# Designing a minibinder against a clostridial RraB-domain protein

A tryptophan flanked by two glycines marks the site studied here, on a strand lying between a helix and the face of a β-sheet. The target is a regulator of ribonuclease activity B domain-containing protein from Clostridium, and the sequence may represent a single domain.

Target: MFKSINYKFKANIEKRERERLYLDTIKALKNAGSDLSKPHHIEHHFAVMHNCNITKMAESLKNEGYEVSEVYEETKEHGEKYYYFDGCKYCLVEPNIIFAESKRMTEIAAAFNEVYDGWGTKVE

Starting minibinder, 65 residues: MAAPKREYVSFLGDPDSDDLSDSYRVRVTVSADDDLDAIERRLRRLIGNPDVALRLARRLLARRR

This is the structural model for those sequences.
Amino acid sequence: MFKSINYKFKANIEKRERERLYLDTIKALKNAGSDLSKPHHIEHHFAVMHNCNITKMAESLKNEGYEVSEVYEETKEHGEKYYYFDGCKYCLVEPNIIFAESKRMTEIAAAFNEVYDGWGTKVE
Amino acid sequence: MAAPKREYVSFLGDPDSDDLSDSYRVRVTVSADDDLDAIERRLRRLIGNPDVALRLARRLLARRR
């Protein structure tokens, strides 16, 4: 008989699993031939559902030293509009740096009730 | 000379879900000559969610030049 998992235990599993996914992503970057001793242009992905938050979030990212990419818009099937942009920064692709950056990006998006959607980079 | 190729590694979630099972990690090569359709088609083979595939394709299109 399965028992329901309490939310604290599920949250700890999700945090550990997210960190493992990020470690796997860093490994994939190294396996693709990147020189991890060099800074990479890390692109943090945001999905925004409220137009009024675009400028506010861009300003928050710039205040933290991130370059904000062009914004592009998609209109979903029922007329909902989603806005996508990246917060970008050169940094070393090290686990502790990626974990701290990702945590900060999650906090920025959460403050506006928007979504931090992941990250990517060009193989260097 | 062939068009320059860039390889990207990306971890992506689904903005409509906070469930980690709706996350994707991809490694994909994009040429400066690729259009959106070519990138999206390539990503759809790697990503089971067509909205996520299109979203990443648009990001990579903007980056390919």

All structures and binding changes were computed from predicted interfaces, and none was measured.

At the start, the binder's first strand paired through backbone hydrogen bonds with target Asp117, Trp119, Thr121 and Val123. Its second strand and a loop met the target's helix, while its second helix laid arginines across the sheet. Each design was made from the current lead and compared with it.

## The paired strand and its flanks

Ser10His made the binder a much better predicted binder. The serine, in the first strand, had hydrogen-bonded to target His45. Histidine kept that bond and also packed on target Gly120, while binder Asp14 gained a backbone hydrogen bond to target Asp117. The flat ring probably covered surface that the glycine left open. This design became the current lead.

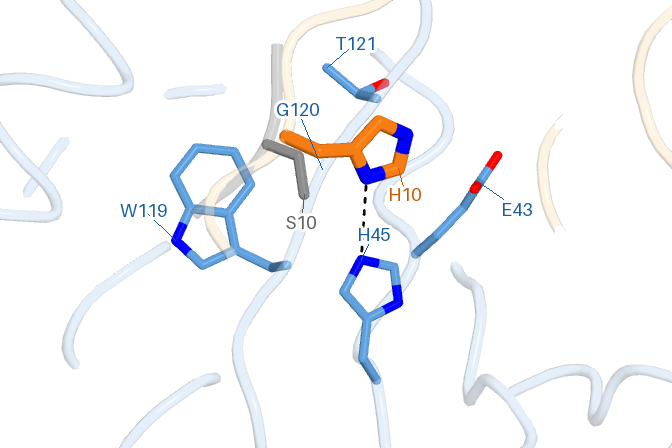
Ser10His near His45 and Gly120, with the old side chain gray, the new one orange and target residues blue. Only one of the repeated predictions is pictured each time, with dashes for its possible hydrogen bonds; the text goes by what most predictions agree on, which may be fewer bonds.

With Leu12Gln, computed binding went down sharply. Leu12, in the same strand, had only grazed target His45 and Asp117, yet the mutant had no reliable docked position. Such light contacts do not explain the loss, although leucine may have supported the binder's own fold.

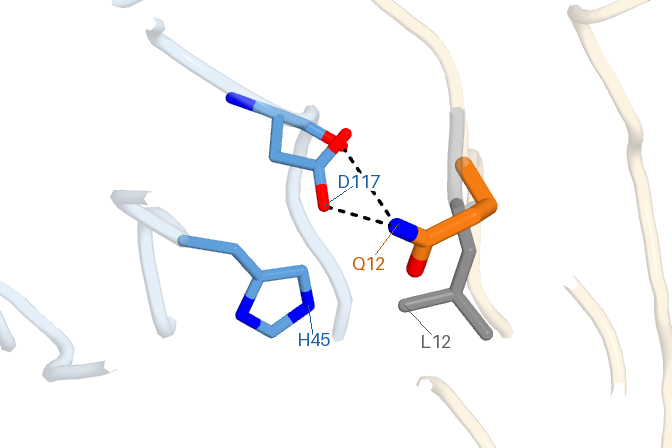
Leu12Gln beside target His45 and Asp117.

Glu7Tyr + Arg55Ala was strongly disfavored by the calculation, which could not place the binder with confidence. Glu7 had paired its backbone with target Val123 and packed against it. Arg55, on the second helix, had rested on target Tyr72 and Tyr84 and formed a salt bridge with Asp117. Alanine has neither that reach nor that charge, but either mutation could have been responsible.

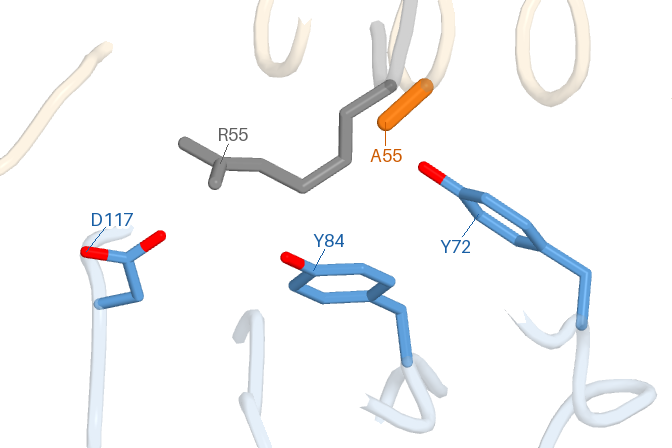
Arg55Ala near target Tyr72, Tyr84 and Asp117, overlaid on the earlier design's pose.

Leu20Pro left computed binding about the same. The loop leucine had packed on Glu17, Arg18 and Leu21 of the target's helix, whereas proline only brushed Leu21. Binder Asp14 also lost its bond to target Asp117, and binder Arg59 its packing on target Asp86. These contacts apparently mattered little, and the lead kept leucine.

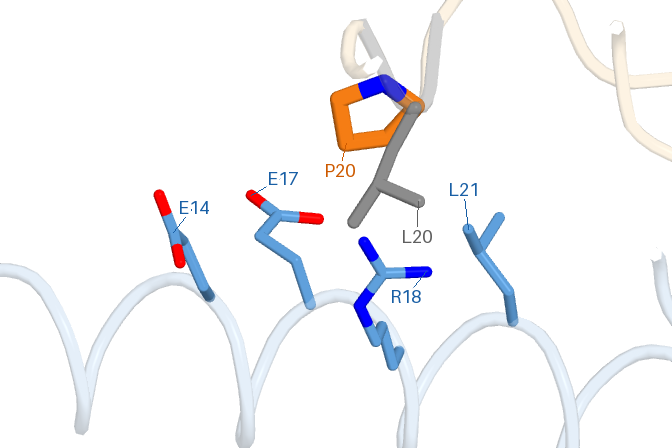
Leu20Pro facing target Glu14, Glu17, Arg18 and Leu21.

The Glu7Leu + Leu20Ile design was predicted to bind much worse. No dependable complex emerged to show what became of the contacts with target Val123 and the target's helix. Since position 20 had tolerated proline, suspicion fell on position 7, though the pair did not isolate it.

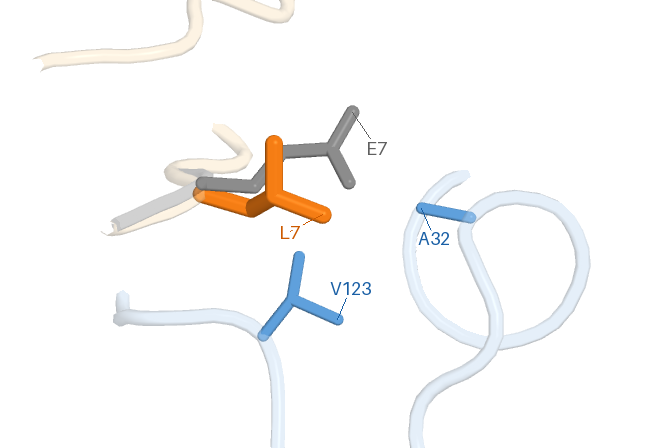
Glu7Leu near target Ala32 and Val123, superposed on the earlier design's pose.

## The face of the target's sheet

His10Gln gave a poorer predicted binder. Glutamine retained both the hydrogen bond to target His45 and the packing on Gly120, so the contacts alone did not account for the difference. A rigid ring may fit this spot better than a flexible amide.

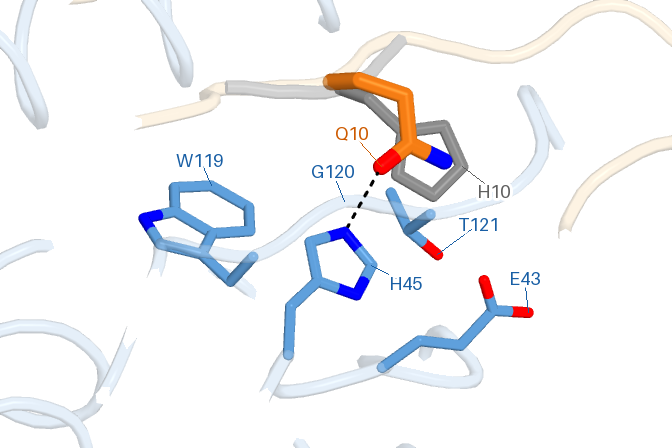
His10Gln among target Glu43, His45 and Gly120.

Computed binding fell steeply with Arg27Trp + Arg63Gln. In the second strand, tryptophan packed on target Ala32 as arginine had. On the second helix, Arg63 had formed salt bridges with target Glu43 and Asp86, and glutamine kept only a hydrogen bond to Glu43. Binder Asp14 and Pro15 also lost contacts with target Asp117 and Tyr82, respectively. Removing a positive charge from an acidic patch was a plausible cause, but the tryptophan could have contributed.

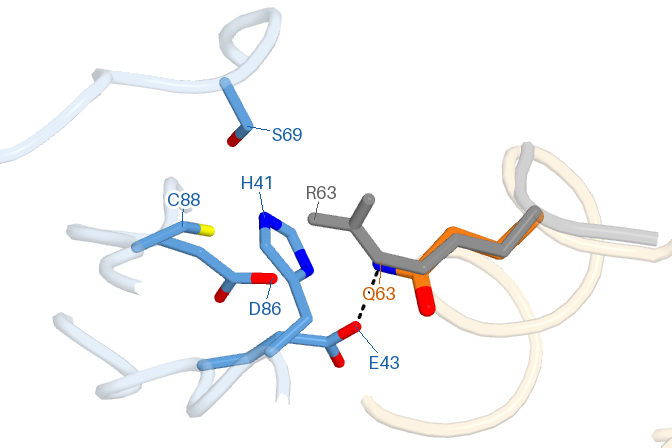
Arg63Gln near target Glu43 and Asp86.

The calculation strongly disfavored His10Val. Valine still packed on target Gly120 but could not hydrogen-bond to His45. Serine had offered only the bond, valine only the packing, and both fell well short of histidine, suggesting that this position benefited from doing both jobs.

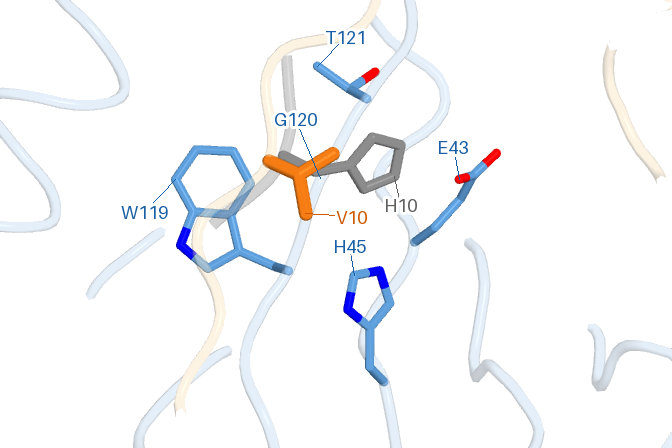
His10Val beside target His45 and Gly120.

Leu54Ile made no appreciable difference to predicted binding. On the second helix, both isomers barely reached target Tyr72, so moving the branch point changed little at the interface. Leucine was retained.

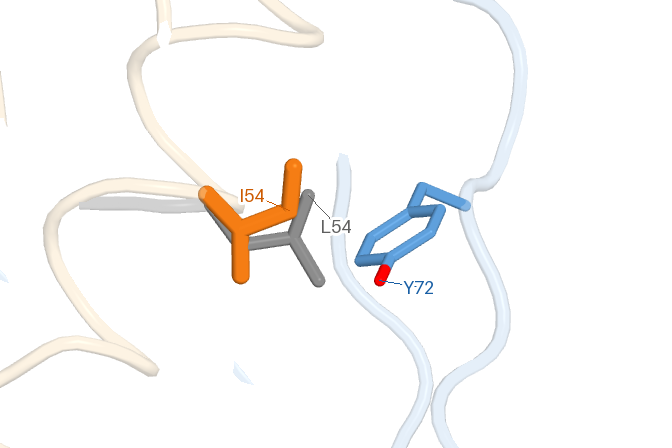
Leu54Ile next to target Tyr72.

## Along the first strand and its loop

Glu7Tyr + Tyr8Glu produced a much poorer predicted binder, with no well-defined binding mode. In the lead, Glu7 had lain against target Val123 and Tyr8 against Lys122. A glutamate might seem a natural partner for lysine, but the pair removed an aromatic surface at position 8 and added bulk at position 7. Their effects could not be separated.

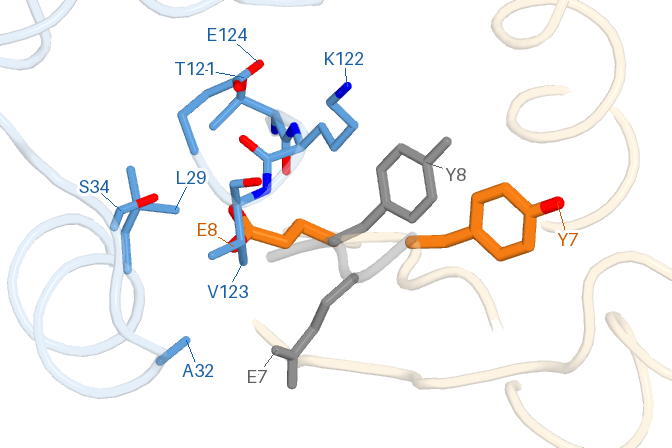
Glu7Tyr + Tyr8Glu near target Lys122 and Val123, laid onto the earlier design's pose.

Asp18Tyr was predicted to bind far worse. The loop aspartate had been marginally in contact with target Lys3 and Glu14, and tyrosine just reached Lys10 and Glu14. Binder Asp14 lost its bond to target Asp117, but that had also happened without penalty in Leu20Pro. The contacts left this result unexplained.

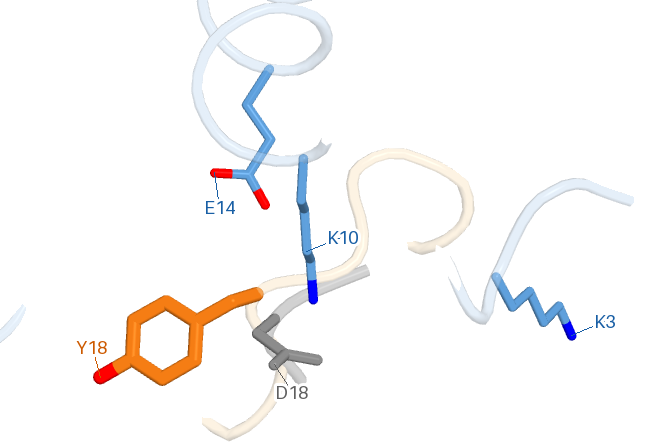
Asp18Tyr near target Lys3, Lys10 and Glu14.

For Val9Trp, computed binding dropped heavily. Valine had packed on Ala28 and Leu29 of the target's helix while its backbone paired with Thr121. The mutant could not be docked convincingly, probably because an indole was too large for the space between helix and strand.

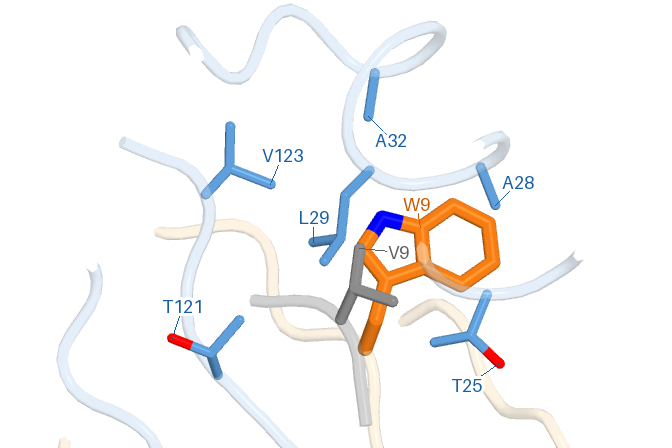
Val9Trp among target Thr25, Ala28, Leu29 and Thr121.

## Both strands against the target's helix and strand

Phe11Tyr + Arg25Ile was favored by the calculation. Tyrosine preserved the phenylalanine's packing on target Leu21, Tyr22 and Thr25 and its backbone bond with Trp119, and added packing on Gly118 and Trp119. In the second strand, isoleucine gave up the arginine's hydrogen bonds to target Thr25 and the Leu21 backbone, kept packing on Asp24 and Thr25, and now packed on Leu21 too. Binder His10 also settled against target His45. Closer packing seemed to outweigh the lost bonds, though neither mutation could be credited alone. Both passed into the new lead.

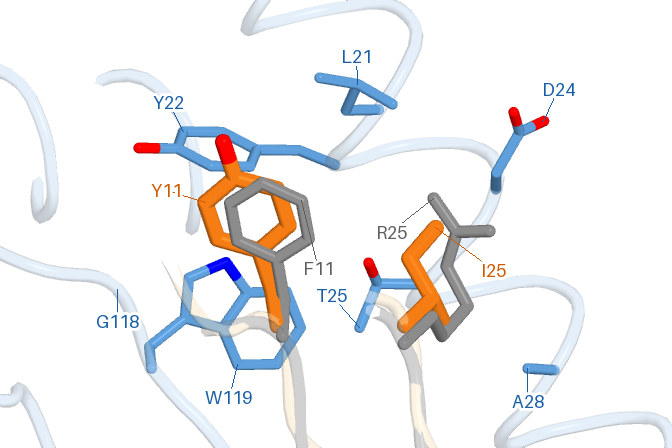
Phe11Tyr + Arg25Ile against target Leu21, Asp24, Thr25, Gly118 and Trp119.

Glu7Pro lowered computed binding. Proline kept the packing and a backbone bond with target Val123. Elsewhere, binder Arg59 gained a hydrogen bond to target His45, while binder His10 stopped packing on that residue. Proline's restricted backbone may have shifted the strand.

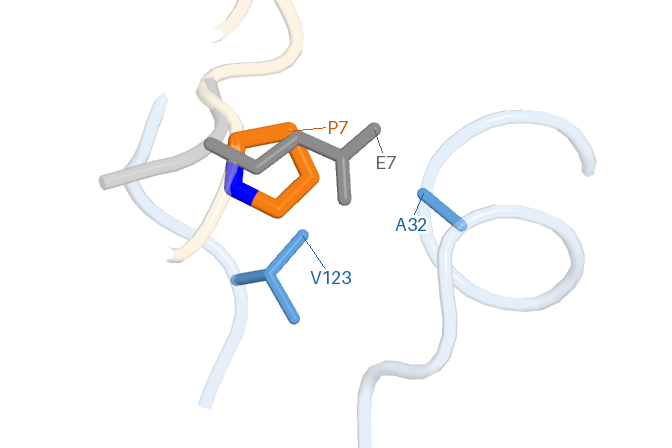
Glu7Pro beside target Ala32 and Val123.

The Tyr8Trp + Gly13Gln design was predicted to bind better. Tyrosine had packed on target Lys122, and the larger indole covered Thr121 as well. Glutamine kept the glycine's backbone bond with target Asp117 and added side-chain packing there, although binder Asp14 lost its bond to that residue. Both mutations extended contact along the paired strand, so either could have supplied the gain. This design became the current lead.

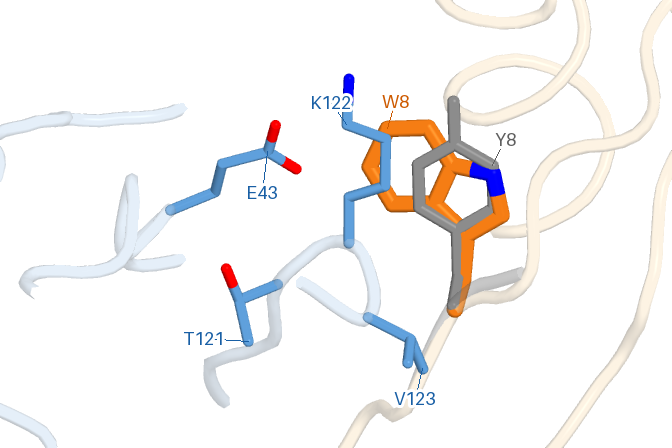
Tyr8Trp near target Thr121 and Lys122.

Trp8Tyr + Ile25Val was disfavored by the calculation. Tyrosine held target Lys122 but lost Thr121, and valine held Asp24 and Thr25 but lost Leu21. Binder Val9 gained packing on target Thr25, while binder Arg59 lost packing on target Asp86. The result was consistent with larger side chains helping at one or both positions, and the lead was unchanged.

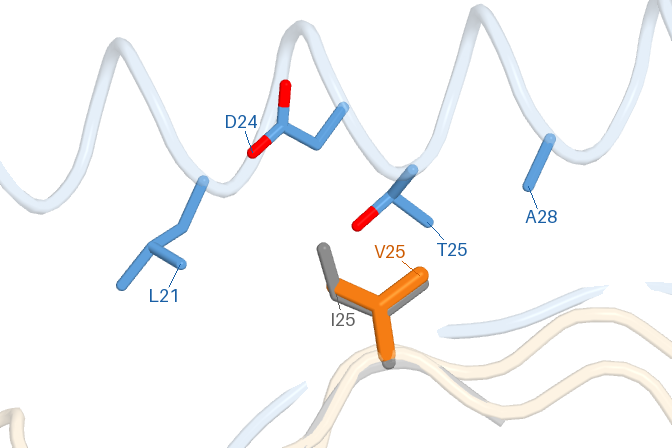
Ile25Val facing target Leu21, Asp24 and Thr25.

## What the target wants from a binder

The best design carried Tyr8Trp + Ser10His + Phe11Tyr + Gly13Gln + Arg25Ile. It had a confidently modelled interface and was predicted to bind much better than the starting design.

Final sequence: MAAPKREWVHYLQDPDSDDLSDSYIVRVTVSADDDLDAIERRLRRLIGNPDVALRLARRLLARRR

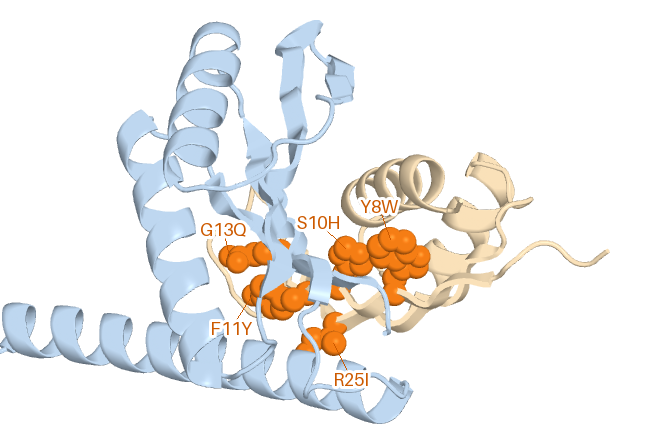
The final complex, with the target pale blue, the binder pale orange and side chains that differ from the start as orange spheres.

The predictions favored a binder strand paired with target residues 117 to 123 through positions 7, 9, 11 and 13. The clearest side-chain preference was histidine at position 10, bonding to target His45 and covering Gly120. Position 9 suited compact valine against the target's helix. Tryptophan at 8, tyrosine at 11, glutamine at 13 and isoleucine at 25 extended the packing, although each was supported only as part of a pair.

On the binder's second helix, arginines 55, 59 and 63 formed salt bridges with target Glu74, Asp86 and Glu43 in the final model. Both designs that removed one were much poorer predicted binders, though each carried another mutation.

The calculations argued against bulk at position 9 and against replacing Glu7, since every design that did so scored lower. They also favored keeping Leu12 and Asp18, despite their sparse contacts. Proline at 20 and isoleucine at 54 were tolerated but brought no predicted gain.